# Fitting a minibinder to an ArsR-type domain

A surface that mixes greasy side chains with polar and charged ones poses a chemical problem: a binder must cover the first kind without leaving the second stripped of water and partners. The largely helical site on this HTH arsR-type domain-containing protein from Paenibacillus is such a surface, and the 89-residue minibinder meets it with two helices.

Target: MVVNVSASLSQEKLERARETIHTQSLSGIVEMFKALADQTRMKVLYVLCLEDEMCVSDISNVVECSISSASHHLRQLKRLGFTNDRNVGKTVMYTIKNDRLKQMMMLALESSQ

Starting binder: MKKKISEIEIMIRFFIIMAKELIDYLEELIEEAKGELKEIKEGGESEESEFSKEILEEVIKELKEAKKNLEDALKELEESLEEEEEESS

Co-folded model of the target and the binder:
């Protein structure tokens, strides 16, 4: 299938994104779009793509949402399989678990150049 | 901070385009599978054709469910884009 609409993206990067989608299981792709389909959750995922690890307090500050809202979205992302957490002392640090999601988000950012 | 806001809008637009392309692709796959199913039903009955029919019906069901879920996600992404445009304007 050839992409018919790509005015905002370079064709090479769009072809790479399409290949990534076609090589993944359909259920995995659907779960990825579910994770991205909330403005605040998109921002949380974006910040985690730029930083290796973040605690909920730093995430809430950068995203400009309440700590409870950030925590809510991080729980949803963990339930969907897109984030990991680990204890570092008394602080919980969050990371992106899904390499395909991170790759797709980074491709989208490259299109802004 | 404005750079991050601009990049979020770009990401939302990127994923909107990708969702629309995937929905169109799934619709094509659904129509192809329906065509195959119709040919099998017209070709007569056998144990092999019954097995193929059951597989195609399940594939069509899975594709339709995935398409519906993507359509729901697309609606949310479009709403997210409207919110970003209001914040950046």
């Amino acid at each position: 299938m050839v992409v018919n609409v790509s005015a905002s993206l370079s064709q090479e990067k769009l072809e790479r994104a399409r290949e990534t989608i076609h090589t993944q299981s359909l259920s995995g792709i659907v779960e990825m779009f579910k994770a991205l389909a909330d403005q605040t959750r998109m921002k949380v995922l974006y910040v985690l793509c730029l930083e290796d690890e973040m605690c909920v307090s730093d995430i809430s500050n950068v995203v400009e949402c309440s700590i409870s809202s950030a925590s809510h979205h991080l729980r949803q992302l963990k339930r969907l399989g897109f984030t990991n957490d680990r204890n570092v002392g008394k602080t919980v640090m969050y990371t992106i678990k899904n390499d395909r999601l991170k790759q797709m988000m980074m491709l989208a950012l490259e299109s802004s150049q | 901070m404005k750079k991050k806001i601009s990049e979020i809008e770009i990401m939302i637009r990127f994923f909107i385009i990708m969702a629309k392309e995937l929905i169109d692709y799934l619709e094509e796959l659904i129509e192809e599978a329906k065509g195959e199913l119709k040919e099998i039903k017209e070709g007569g009955e056998s144990e092999e054709s019954e097995f193929s029919k059951e597989i195609l019906e399940e594939v069509i069901k899975e594709l339709k469910e995935a398409k519906k879920n993507l359509e729901d996600a697309l609606k949310e992404l479009e709403e997210s884009l409207e919110e970003e445009e209001e914040e950046s304007s």

All structures and effects on binding are computational calls, based on how a model judges the interface, and none is measured. Substitutions are always in the binder, and each candidate is built on and compared with the running best.

## 1. E7N

Q: Binder E7, in helix 1, hydrogen-bonds to target Y46 and rests against Y46 and L109. How does E7N look for binding?

A: Promising: predicted binding improves, and this candidate becomes the running best. N7 keeps the same contacts, while binder E87 gains a hydrogen bond to target Q39. A neutral amide may be easier than a carboxylate to bury beside hydrophobic residues.

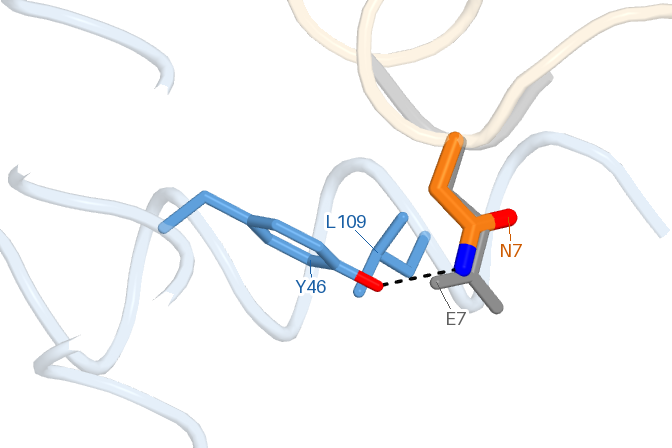
E7N beside target Y46 and L109, with the old side chain in gray, the new one in orange and target residues in blue. Dashes in these pictures mark polar contacts in a single prediction; some don't hold up in repeat predictions, and the text doesn't count them.

## 2. E62T

Q: Binder E62, in helix 2, lies against target I21. What is the expected affinity change for E62T?

A: None to speak of, so E62 stays. The shorter threonine only grazes I21, and binder F14 loses touch with target M104. Neither contact seems to count for much.

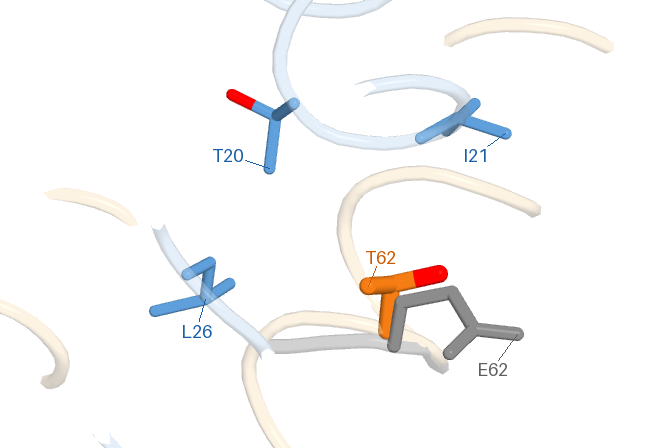
E62T with target T20, I21 and L26.

## 3. E76F+E84T

Q: In binder helix 2, E76 touches target A37, while E84 hydrogen-bonds to target Q39 and forms a salt bridge with K43. Statement: E76F+E84T would impair recognition of the target. True?

A: True, predicted recognition is severely impaired, and the pair is dropped. No reliable pose emerges. Threonine cannot replace the salt bridge, and phenylalanine may crowd the target's loop, but either substitution could be responsible.

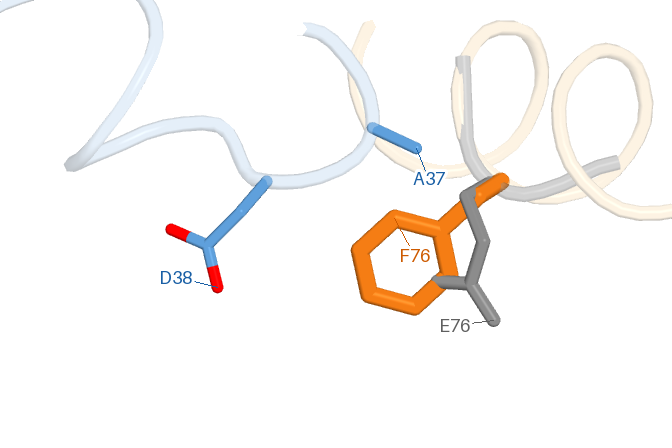
E76F with target A37 and D38.

## 4. L70I

Q: Binder L70, in helix 2, nestles against target V30 and F33. Compared with the running best, does L70I improve binding?

A: No, predicted binding is on a par, and L70 remains. Isoleucine reaches both partners, and binder L22 picks up contact with target F33. This patch apparently accepts either branching pattern in a hydrophobic side chain of this size.

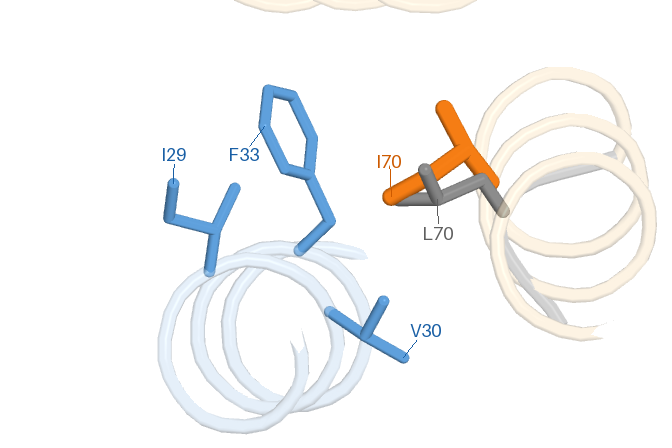
L70I with target I29, V30 and F33.

## 5. I12G+N69E

Q: Binder I12, in helix 1, contacts target M42; binder N69, in helix 2, contacts target V30 and K34. Indicate whether I12G+N69E raises, lowers or preserves binding.

A: It lowers predicted binding and is set aside. E69 keeps V30 and forms a salt bridge with K34, but G12 hardly reaches M42. Other contacts shuffle, with binder N7 no longer lying against target Y46. Glycine removes hydrophobic surface and tends to loosen helices, making it the likelier, though unproven, cause.

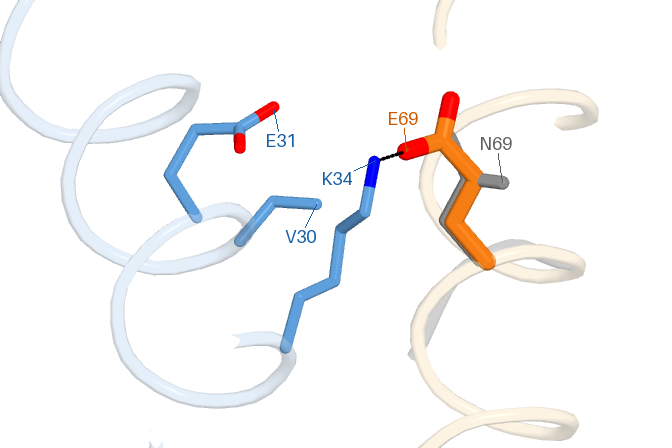
N69E with target V30, E31 and K34.

## 6. F15L+L70I

Q: Binder F15, in helix 1, sits among target F33, L36, M104 and M105, while binder L70 touches target V30 and F33. How does F15L+L70I look for binding?

A: Very poor: predicted binding deteriorates sharply, no convincing pose is found, and the candidate is discarded. Since L70I alone makes little difference, suspicion falls on F15L. Leucine probably cannot fill the space that the aromatic ring occupies.

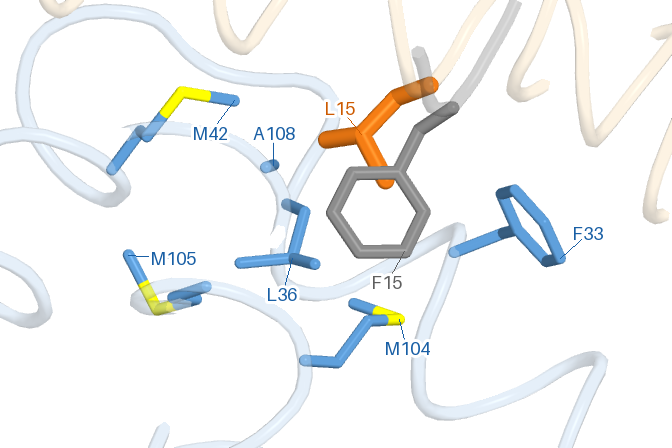
F15L with target F33, L36, M42, M104, M105 and A108.

## 7. E32S+A66V

Q: Binder E32, in helix 1, forms a salt bridge with target K13, and binder A66, in helix 2, touches target L26. What is the expected affinity change for E32S+A66V?

A: A large decrease, so neither is kept. S32 has no lasting partner, while V66 still meets L26. Binder K4 and I5 make new contacts, but binder S80 and E87 lose their hydrogen bonds to target Q39. The binder seems to shift, perhaps through the lost charge pair, the bulkier valine or both.

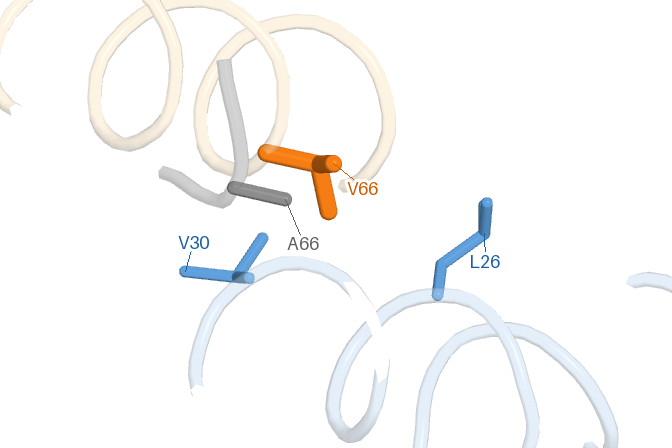
A66V with target L26 and V30.

## 8. M11L+N69E

Q: Binder M11, in helix 1, is surrounded by target M42, Y46, M105 and L109; binder N69 touches target V30 and K34. Statement: M11L+N69E would impair recognition of the target. True?

A: Not true; predicted recognition improves, and both substitutions join E7N in the running best. L11 keeps methionine's partners. E69 retains V30 and forms a salt bridge with K34, though it also approaches the like charge of target E31. Less flexible leucine may settle into the pocket more readily, and the charge pair may help, but their shares cannot be separated.

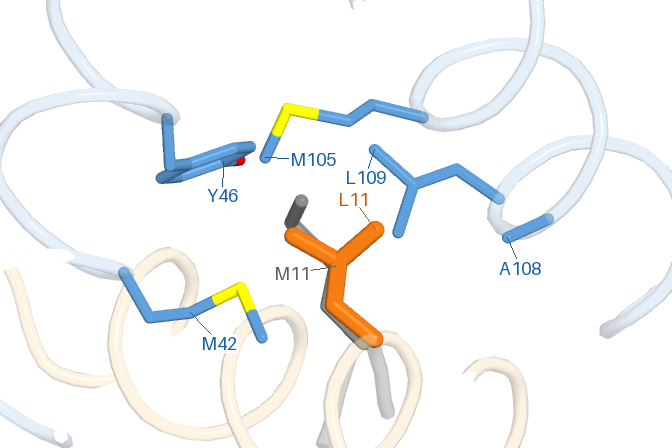
M11L with target M42, Y46, M105, A108 and L109.

## 9. L11Q+L56I

Q: Binder L11 contacts target M42, Y46, M105 and L109, and binder L56, in helix 2, contacts target L14. Compared with the running best, does L11Q+L56I improve binding?

A: No, predicted binding declines steeply, leaving no dependable pose, and both leucines stay. Glutamine brings a polar amide to a greasy pocket that accommodates methionine or leucine. That is the more plausible cause, although L56I may contribute.

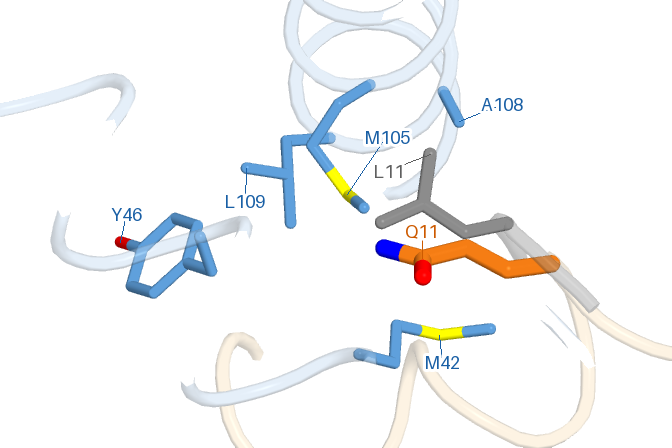
L11Q with target M42, Y46, M105, A108 and L109.

## 10. L29F

Q: Binder L29, in helix 1, leans on target T20. Indicate whether L29F raises, lowers or preserves binding.

A: It preserves predicted binding and is not adopted. The ring finds no consistent partner, and binder E62 and L63 slip away from target I21. These contacts appear to be peripheral.

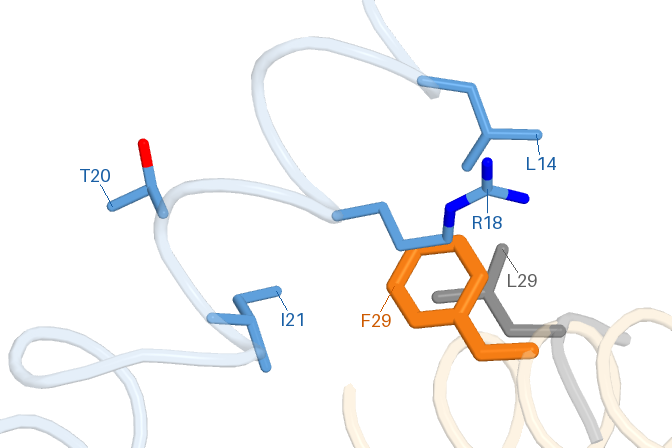
L29F with target L14, R18, T20 and I21.

## 11. E62T

Q: In the running best, binder E62 now touches target I21 and H22 and hydrogen-bonds to H22. How does E62T look for binding in this setting?

A: Unremarkable, with predicted binding essentially unchanged, so E62 is retained. Threonine keeps I21 but loses H22. The hydrogen bond may be worth little because water can satisfy both partners instead.

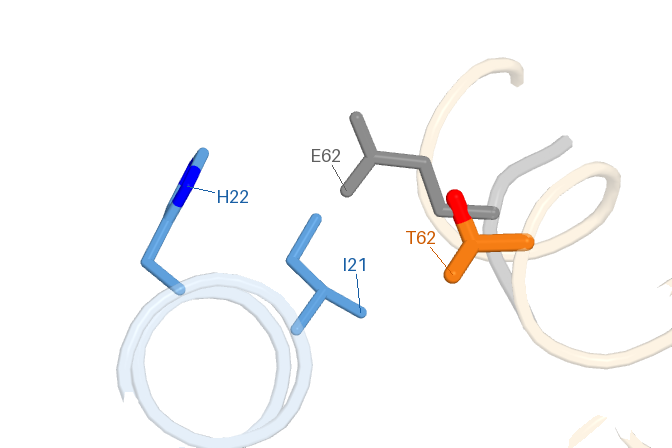
E62T with target I21 and H22.

## 12. I12Y+A73S

Q: Binder I12 touches target M42, and binder A73, in helix 2, touches target F33. What is the expected affinity change for I12Y+A73S?

A: Little or none, and the running best stands. Both new residues keep the old partners. Binder F51 and E58 gain contacts with target E15 and R18, respectively, while binder S80 loses its hydrogen bond to the target's Q39 backbone. Tyrosine can presumably cover M42 as glycine cannot, and serine is small enough to stand in for alanine.

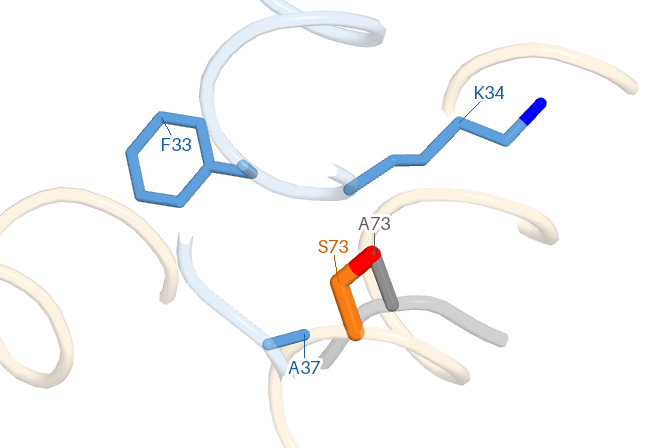
A73S with target F33, K34 and A37.

## 13. F14L+L63M

Q: Binder F14, in helix 1, covers target A108, and binder L63, in helix 2, touches target I21. Statement: F14L+L63M would impair recognition of the target. True?

A: True, and the predicted loss is large, with no trustworthy pose; the pair is abandoned. Tiny A108 may need a broad ring to cover it. L63 loses its I21 contact harmlessly in the L29F candidate, which points toward F14L, but methionine could also disturb the binder's own packing.

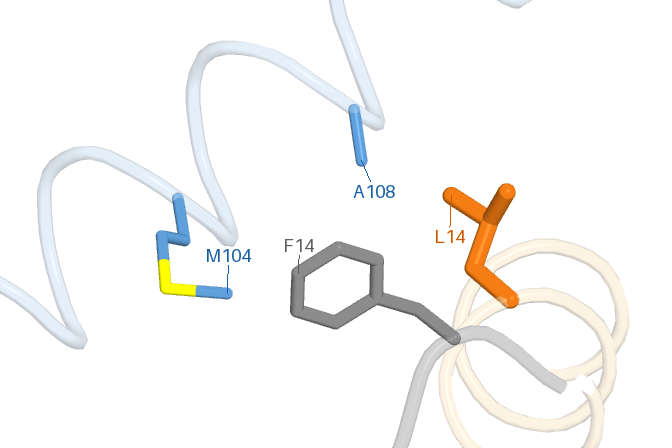
F14L with target M104 and A108.

## 14. K53V

Q: Binder K53, in helix 2, has no persistent contact with the target. Compared with the running best, does K53V improve binding?

A: No, predicted binding is about level, and K53 stays. Valine makes no regular contact either, which probably explains the result. Elsewhere, binder L26 meets target L26, and binder L63 parts from target I21.

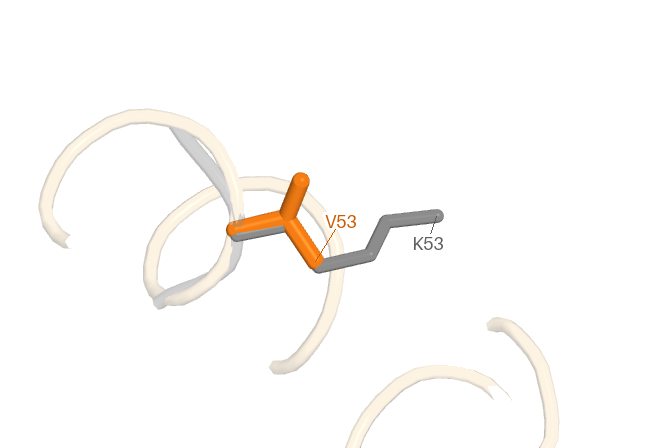
K53V, with no target residue close enough to be drawn.

## 15. E87N

Q: Binder E87, in helix 2, hydrogen-bonds to target Q39 and forms a salt bridge with K43. Indicate whether E87N raises, lowers or preserves binding.

A: It preserves predicted binding and is not carried forward. N87 merely brushes Q39 and gives up the salt bridge, while binder M18 and L63 lose target M104 and I21, respectively. Binder E84 also engages Q39 and K43, which may make E87 redundant.

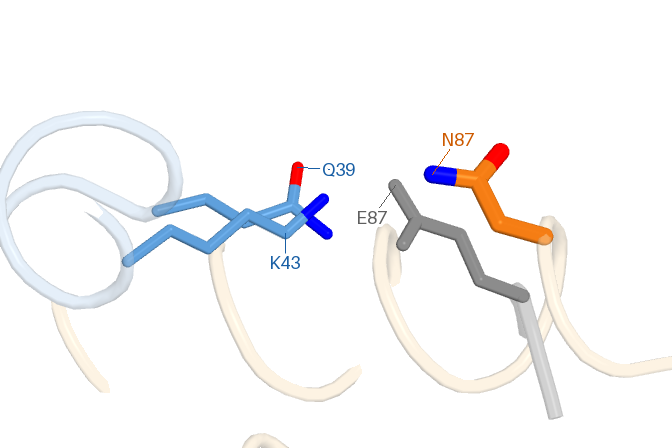
E87N with target Q39 and K43.

## 16. N7I+L70W

Q: Binder N7 hydrogen-bonds to target Y46 and touches Y46 and L109; binder L70 lies against target V30 and F33. How does N7I+L70W look for binding?

A: Poor: predicted binding falls heavily, no credible pose remains, and neither substitution is kept. Isoleucine's side chain cannot hydrogen-bond to Y46, and tryptophan may be too big for a space that suits leucine or isoleucine. Either could account for the loss.

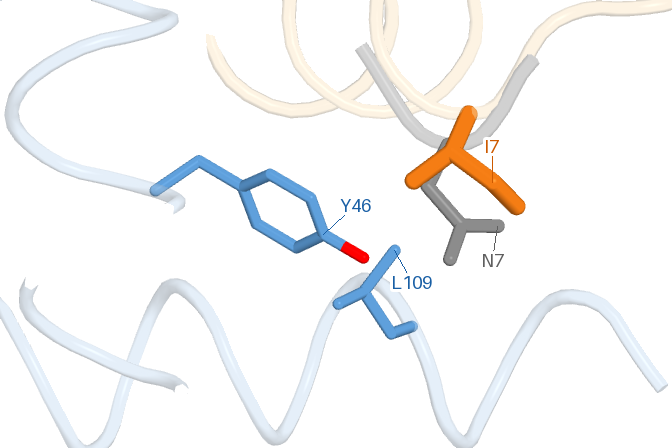
N7I with target Y46 and L109.

## What this target wants

The best design overall carries E7N+M11L+N69E. Its modelled interface is confident, and it is predicted to bind far better than the starting binder.

Final binder: MKKKISNIEILIRFFIIMAKELIDYLEELIEEAKGELKEIKEGGESEESEFSKEILEEVIKELKEAKKELEDALKELEESLEEEEEESS

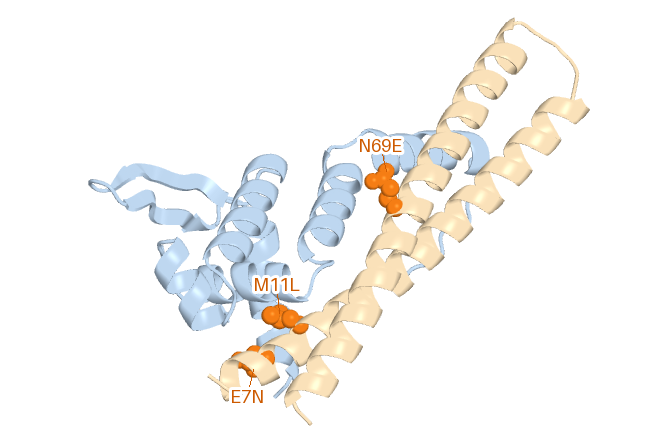
The final complex, with the target in pale blue, the binder in pale orange and the side chains that differ from the start as orange spheres.

The predictions favor a hydrophobic center on binder helix 1: leucine at 11 against target M42, Y46, M105 and L109, phenylalanine at 15 among target F33, L36, M104 and M105, and probably phenylalanine at 14 over target A108. Binder position 12 seems to need a substantial side chain over target M42. On helix 2, they favor leucine or isoleucine at 70 against target V30 and F33, with small residues at 66 and 73.

Around this center, the preferred designs have a neutral hydrogen-bonding asparagine at binder position 7 for target Y46, and glutamates at 32, 69 and 84 facing target K13, K34 and K43. Binder positions 29, 53, 62 and 87 tolerate the changes tried, with no predicted gain.

The predictions argue against shrinking the binder's central rings, putting a polar residue at 11 or glycine at 12, adding bulk at 66, 70 or 76, and removing the polar groups at 7 or the charges at 32 and 84. These warnings come from paired substitutions, so each is an inference; only the predicted benefit of E7N is shown by a single substitution.